# Antibody Fv replacements against an archaeal DUF5655 domain

The binder covered a surface with two parts: a largely hydrophobic patch formed by strands, helices and their connecting loops, and a neighbouring polar loop carrying an aspartate. The target was a DUF5655 domain-containing protein from Archaea, and the binder was an antibody Fv. All structures and all shifts in binding were computed predictions, and none was checked by experiment.

Target sequence: MGKFGEGVRTSPTDTYLSILKGGKKFAVVQATSNRLDIGIKLKGVPAKGRFEDSGPWKGMVTHRVRISDPKQIDAELFTWLKQAYDKA

Starting design: VH: QVQLQQSGPELVKPGASVKISCKASGYYLIFHWISWVKQRPGEGPEWIGRIQSLFDVKSSTGKFKDKATLTADKSSNTAYIHLSSLTSEDSAVYFCARVTGPIGMDYWGQGTTLTVSS VL: DIQMTQSPASLSASVGEAVTITCRLSENVGDFLAWYQQKQGKSPQLLVYRASNLFEGVPSRFSGSGSGTQFSLKINSLQPEDFGTYYCQHRYYLPTTFGGGTKLEIK

Folding the sequences together gives this model.
């Protein structure tokens, strides 16, 4: 898994992992009991399919992707993450 | 069954380095992060840091930033802590623990005893 | 860092008694506090998360309570397997820290 570019850091909390570019959050990551939830801050893109509304993370991010199988970590996911990174 | 299996005890000389492994089974390492905890005899646990292996993102306390390096190998489902420039203050049991965000450190490795002795 | 004080540091109790262990923190952590049990020579084991939720497989004689800066772990009807050391942990921000522990000895 490659880096998203310069300035990526994590936030100081133990319950989820915030992904920042230059101090600006563009994603969050949290493991639940049996899946990985990835929140993505990408304003202006409609929710569709597995690119869902942010759910419990409204206000921090705009969308959520739920990952229950490693195969769901794919190019489509990285496209959303890259778009969020570029807009941050 | 979620299980974390750590490498065996280490006896090393001051100034040396050591790498402790933590092999996960029963889940995918990339889904959870791993925290590392130090515990000296008679003391409470002390959090060293954590690694999220999917994004290779890490954090640790300032106390450990020059002492401990956290890595992971996704293909072997294994996390590692590398401890350098060892002194007697580094003698402790080191634990890895899986962290589930809403819950906490829900599964722990068995611990690896490190003894730094001249 | 958040300073955490567990009390008592140690206690002895008989099988069948109830005991209460407390954790006091220098800062408000909401409900982001966990309790662990550690038996001698073993790793810690999660008992309670988010102040009051029992982790799976933990007997109902354990209960957690509190919020903010003061939390308690209660063990009703103490059993022989309950001896060991108990730690609280805050998870509010990094670094996450543990209390100094409470050693529970069975008479």
């Amino acid at each position: 898994m490659g880096k998203f570019g310069e300035g990526v850091r994590t936030s100081p909390t133990d319950t989820y992992l915030s992904i920042l570019k230059g101090g600006k959050k563009f994603a969050v990551v949290q493991a639940t009991s049996n899946r990985l939830d990835i929140g993505i801050k990408l304003k202006g893109v409609p929710a569709k399919g597995r690119f869902e509304d942010s759910g419990p993370w409204k206000g921090m991010v705009t969308h959520r992707v739920r990952i229950s199988d490693p195969k769901q970590i794919d190019a489509e996911l990285f496209t959303w993450l890259k778009q969020a990174y570029d807009k941050a | 069954q979620v299980q974390l299996q750590q490498s065996g005890p280490e006896l090393v000389k001051p100034g040396a380095s050591v790498k402790i492994s933590c092999k996960a089974s029963g889940y995918y390492l990339i889904f959870h992060w791993i925290s590392w905890v130090k515990q000296r005899p008679g003391e409470g646990p002390e959090w060293i840091g954590r690694i999220q292996s999917l994004f290779d993102v890490k954090s640790s306390t300032g106390k450990f930033k020059d002492k401990a390096t956290l890595t992971a190998d996704k293909s072997s489902n294994t996390a590692y802590i590398h401890l350098s420039s060892l002194t007697s203050e580094d003698s402790a049991v080191y634990f890895c623990a899986r962290v589930t965000g809403p819950i906490g450190m829900d599964y722990w490795g068995q611990g690896t005893t490190l003894t730094v002795s001249s | 860092d958040i300073q955490m004080t567990q009390s008592p540091a140690s206690l002895s109790a008989s099988v069948g008694e109830a005991v209460t262990i407390t954790c006091r923190l220098s800062e408000n952590v909401g409900d982001f506090l966990a309790w662990y049990q550690q038996k001698q020579g073993k790793s810690p084991q999660l008992l309670v998360y988010r102040a009051s939720n029992l982790f799976e497989g933990v007997p109902s004689r354990f209960s957690g309570s509190g919020s903010g800066t003061q939390f308690s772990l209660k063990i009703n009807s103490l059993q022989p397997e309950d001896f060991g050391t108990y730690y609280c942990q805050h998870r509010y921000y990094l670094p996450t820290t543990f209390g100094g522990g409470t050693k529970l000895e069975i008479k």

Numbering runs sequentially along each chain rather than following an antibody scheme. At the start, the heavy chain covered the hydrophobic patch, while the light chain lay along the target's P12–T15 loop. A script chose the replacements, and each variant was built on and compared with the best so far, called the working design.

## Heavy W33I/G101S/P102M

Heavy W33 rested on target T15 and Y16, heavy G101 shared a backbone hydrogen bond with target A31, and heavy P102 touched target Q30. Together, the replacements appeared beneficial to predicted binding, and all were carried forward.

I33 only grazed target L17, while M102 took over the contact with T15. S101 kept the backbone bond, added hydrogen bonds to the T15 and A31 backbones, and touched Q30. The gain could not be assigned to any one replacement.

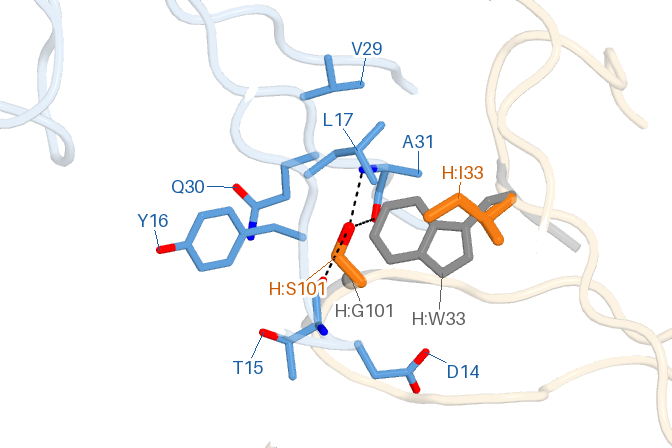
Heavy G101S and W33I near target T15, Y16, L17 and A31, with old side chains gray, new ones orange and target residues blue. Each close-up shows one of several predicted models, with close polar atoms joined by dashes; the text counts only contacts that most of the models share.

## Heavy F55L/V57D with light Y93E

Heavy F55 sat among target M1, I19, V29, I38 and L81, heavy V57 touched target T10 and L17, and light Y93 brushed target P12. This variant was dropped, with weaker predicted binding.

L55 reached only M1, L17 and V29. D57 added a hydrogen bond to T10, and E93 made no lasting contact. Poorer filling of the hydrophobic patch, or a charge beside L17, may have outweighed the new bond.

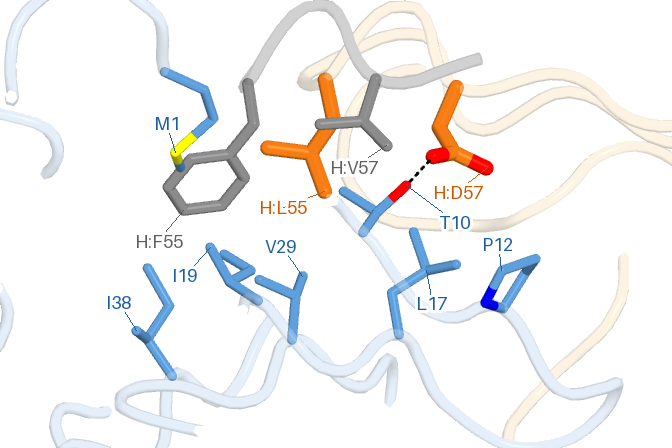
Heavy F55L and V57D with target M1, T10, L17, I19, V29 and I38.

## Heavy F31K

Heavy F31, in CDR-H1, lay against target R35, L36, I67, S68 and D69. In the modelled complex, the variant bound less favorably than the working design and was not kept.

K31 retained only the R35 contact. A flexible, charged chain was probably a poor substitute for a flat ring against L36 and I67, and it formed no salt bridge with D69.

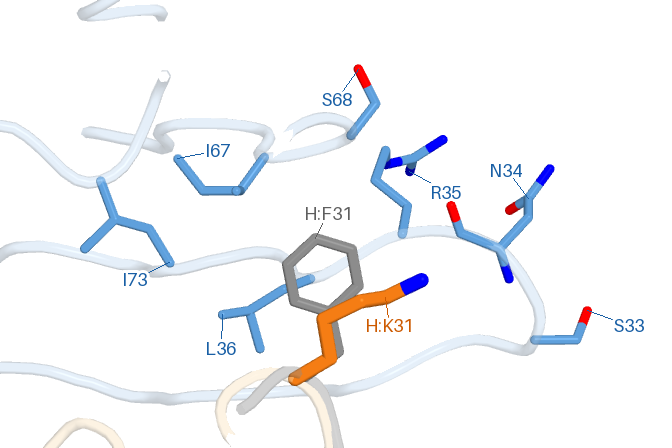
Heavy F31K with target R35, L36, I67 and S68.

## Heavy I30M/H32Q with light F32S

Heavy I30 skimmed target L36, P70 and I73. Heavy H32 touched target A31 and hydrogen-bonded to the T32 backbone, and light F32 touched target T15. With these replacements, the target was predicted to find an essentially unchanged partner, so the working design stayed.

M30 remained peripheral, and Q32 and S32 lost steady contact. Heavy Y27 gained hydrogen bonds to the backbones of target N34 and R35, which may have offset the losses.

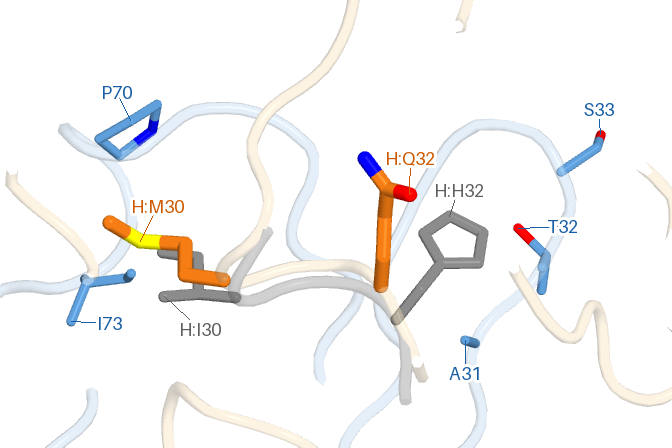
Heavy I30M and H32Q with target A31, T32, P70 and I73.

## Light F32P

Light F32, in CDR-L1, leaned on target T15 alone. One would have expected the modelled proline variant to bind about as tightly as the working design, and it was not adopted.

P32 made no lasting target contact, suggesting that the ring's contact with T15 had contributed little.

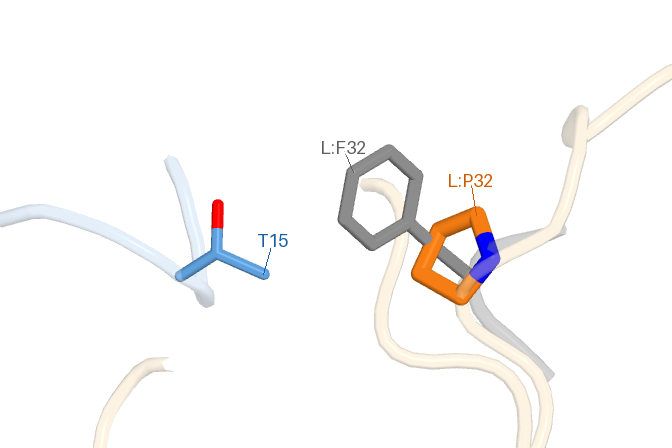
Light F32P beside target T15.

## Heavy Y28K/L54R with light R91H

Heavy Y28 touched target P70, and heavy L54 touched target I73. Light R91 lay against target D14 and T15, forming a salt bridge with D14 and a hydrogen bond to its backbone. Introduced together, the replacements were a large predicted setback and were discarded.

No reliable binding pose emerged. Two charges had been placed at nonpolar contacts, and histidine is shorter than arginine and mostly neutral, so any of the three could have been responsible.

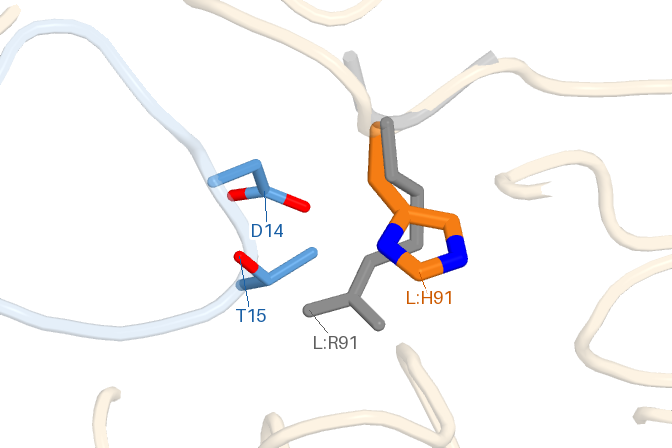
Light R91H beside target D14 and T15, with the variant overlaid on the earlier design's pose.

## Heavy L54S

Heavy L54, in CDR-H2, rested against target I73. Serine there appeared strongly detrimental to predicted binding, and leucine stayed.

S54 only grazed target L36 and I73, and small contact gains at heavy I30, F55 and V57 did not compensate. Leucine probably filled a hydrophobic space that a small polar residue left open, mattering more than its single partner suggested.

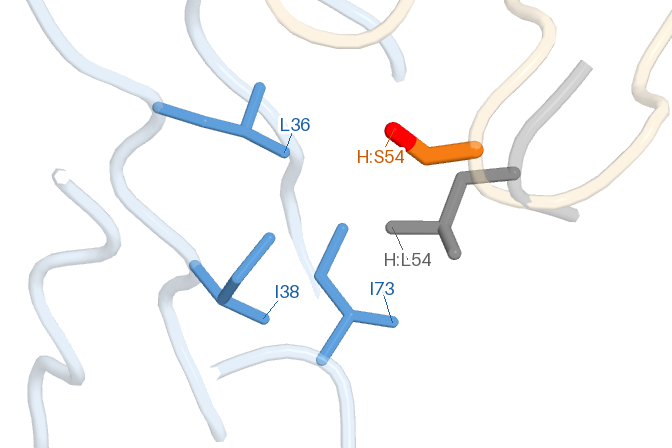
Heavy L54S with target L36, I38 and I73.

## Heavy F31V/L54W with light T96K

Heavy F31 spanned target R35, L36 and I67–D69, heavy L54 met target I73, and light T96 touched target D14. This variant was dropped, as it was predicted to bind far worse.

The complex could not be modelled with confidence. Valine may have been too short, tryptophan too bulky, or lysine too crowded beside D14 despite its complementary charge.

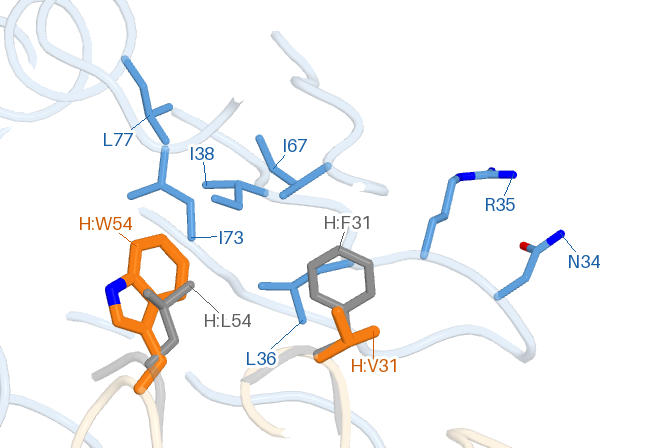
Heavy F31V and L54W with target R35, L36, I38, I67 and I73.

## Heavy L54Y/R98S with light R91Y

Heavy L54 contacted target I73, heavy R98 brushed target S33, and light R91 held the salt bridge to target D14. In the computed complex, the variant bound far less favorably than the working design and was set aside.

Its placement on the target was uncertain. Tyrosine at light 91 could not supply a salt bridge, and at heavy 54 it may have been too large. A structural role for R98 at the base of CDR-H3 also remained possible.

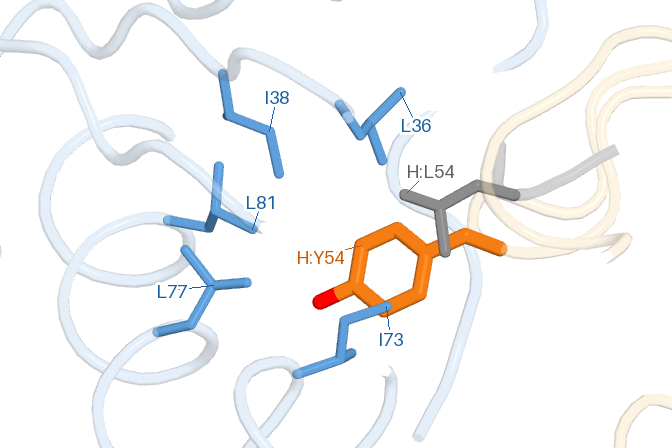
Heavy L54Y with target L36, I38, I73, L77 and L81.

## Heavy F31I/S101I with light T96I

Heavy F31 covered the patch around target L36 and I67. Heavy S101 touched target Q30 and hydrogen-bonded to the T15 and A31 backbones, and light T96 touched target D14. With these isoleucines, the target was predicted to find a much looser partner, and none was kept.

No dependable pose was obtained. Isoleucine lacks the breadth of a ring, and its branching may have crowded the close backbone approach at heavy 101, but these effects were not separated.

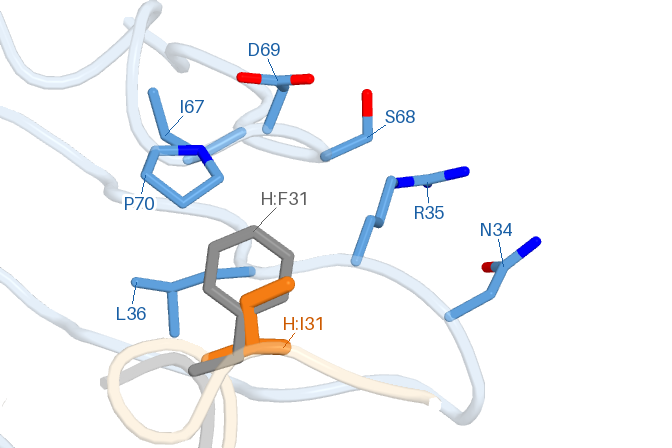
Heavy F31I with target R35, L36, I67, S68 and D69.

## Heavy S101G

Heavy S101, in CDR-H3, touched target Q30 and bonded to the T15 and A31 backbones; the replacement restored the starting residue. One would have expected this variant, as modelled, to bind more tightly, and it became the working design.

G101 kept only the backbone-to-backbone bond with A31, so fewer contacts gave a better prediction. Glycine may have let the loop approach without strain. This also implied that the first variant's gain had come from heavy W33I, P102M or both.

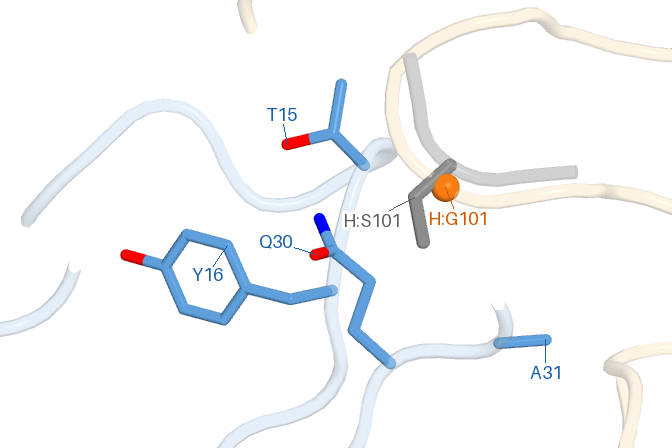
Heavy S101G with target T15, Y16, Q30 and A31.

## Heavy F31W with light Q89N/T96S

Heavy F31 now contacted target P70 as well as R35, L36 and I67–D69. Light T96 touched target D14, which light Q89 only skimmed. Introduced into this binder, the set was a major setback for predicted binding and was rejected.

W31 lost R35 and I67, and neither N89 nor S96 held a steady contact. Heavy R50 gained a salt bridge to D14, evidently not enough. A poorly seated larger ring and looser packing around D14 were both plausible causes.

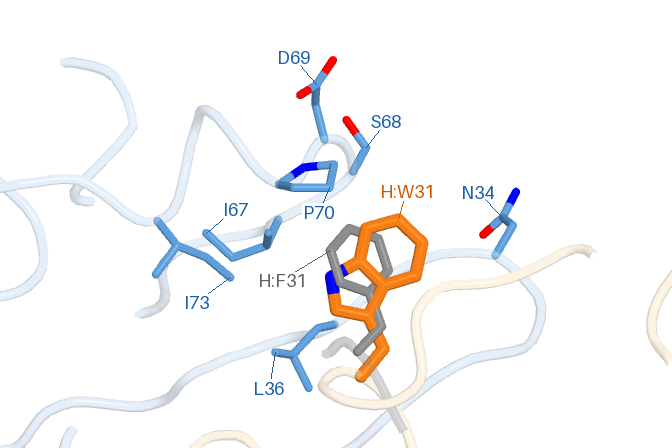
Heavy F31W with target L36, I67, S68, D69 and P70.

## Light Y93H

Light Y93, in CDR-L3, lay against target R9. Histidine appeared inconsequential for predicted binding, so tyrosine stayed.

H93 lost R9 but made a backbone hydrogen bond with target P12, and heavy I30 gained contact with target I73. These small changes may have cancelled out.

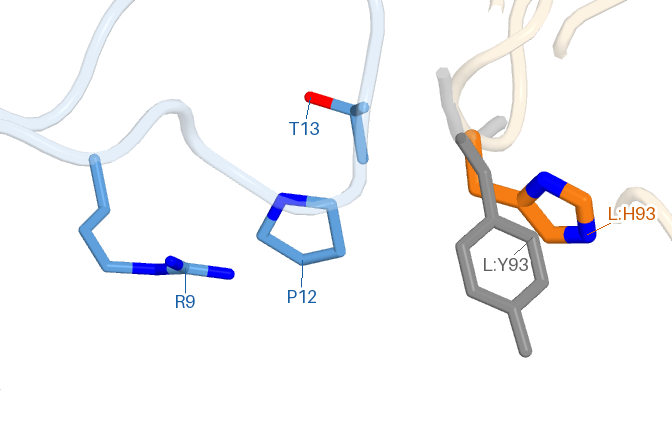
Light Y93H with target R9, P12 and T13.

## Heavy G101D with light F32L/T96G

Heavy G101 bonded to the backbone of target A31, light F32 touched target T15, and light T96 touched target D14. The variant was dropped for weaker predicted binding.

D101 kept the backbone bond and touched target Q30, L32 grazed T15, and G96 lost D14. Since light 32 had tolerated proline, a charged side chain at heavy 101 or the gap at light 96 was the likelier cause.

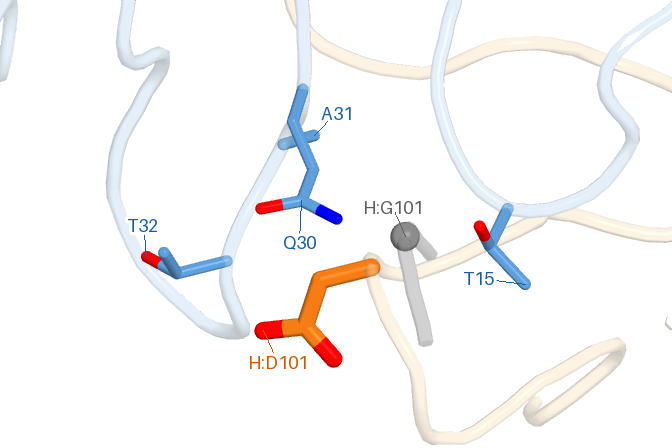
Heavy G101D with target T15, Q30, A31 and T32.

## Heavy Y28W/I33L with light F32I

Heavy Y28 rested on target P70, heavy I33 brushed target L17, and light F32 touched target T15. In the modelled complex, the variant bound more favorably and became the working design.

W28 stayed on P70, while L33 and I32 only grazed target D14 and T15, respectively. Heavy F55 gained target F78, and light R91 and Y92 added backbone hydrogen bonds to target D14 and T13. A broader ring on proline or better seating of the neighbouring loops may have helped, but no replacement was tested alone.

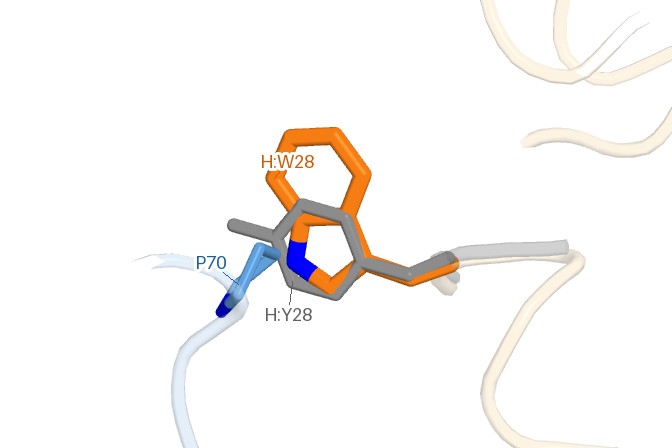
Heavy Y28W beside target P70.

## The resulting design

That variant was the best overall, differing from the start by heavy Y28W/W33L/P102M and light F32I. It was predicted to bind far better than the start, with moderate confidence in the modelled interface.

Final design: VH: QVQLQQSGPELVKPGASVKISCKASGYWLIFHLISWVKQRPGEGPEWIGRIQSLFDVKSSTGKFKDKATLTADKSSNTAYIHLSSLTSEDSAVYFCARVTGMIGMDYWGQGTTLTVSS VL: DIQMTQSPASLSASVGEAVTITCRLSENVGDILAWYQQKQGKSPQLLVYRASNLFEGVPSRFSGSGSGTQFSLKINSLQPEDFGTYYCQHRYYLPTTFGGGTKLEIK

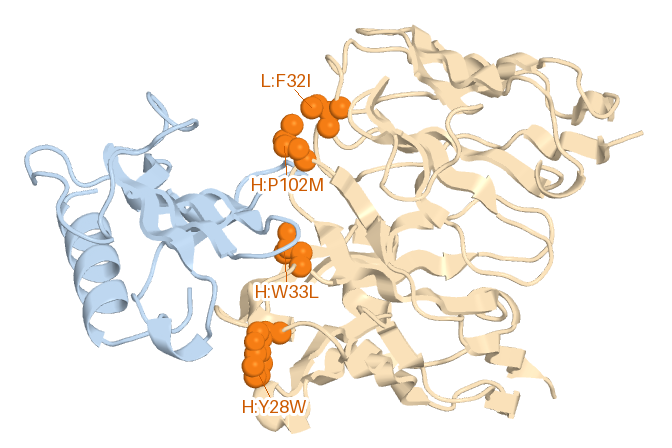
The whole final complex, with the target pale blue, the binder pale orange and side chains that differ from the start as orange spheres.

## What the target wanted from a binder

On the hydrophobic patch, the predictions favored phenylalanine at heavy 31 against target L36 and I67, and leucine at heavy 54 against target I73. Both were supported by single replacements, as was glycine at heavy 101, whose backbone bonded to target A31. Evidence from combined replacements pointed to aromatic rings at heavy 55, against target V29, F78 and L81, and at heavy 28, against target P70.

On the polar loop, the favored designs kept light R91 paired with target D14, light T96 beside it, and the light L94 backbone bonded to target P12. Every variant altering light 91 or 96 fared worse, though always alongside other changes. Aliphatic residues at heavy 33 and 102 were favored as a pair, while light 32 and 93 tolerated some change.

The predictions argued against charged or small polar residues on the hydrophobic patch and, less directly, against bulky rings at heavy 54. They also disfavored a side chain at heavy 101, even one that added hydrogen bonds.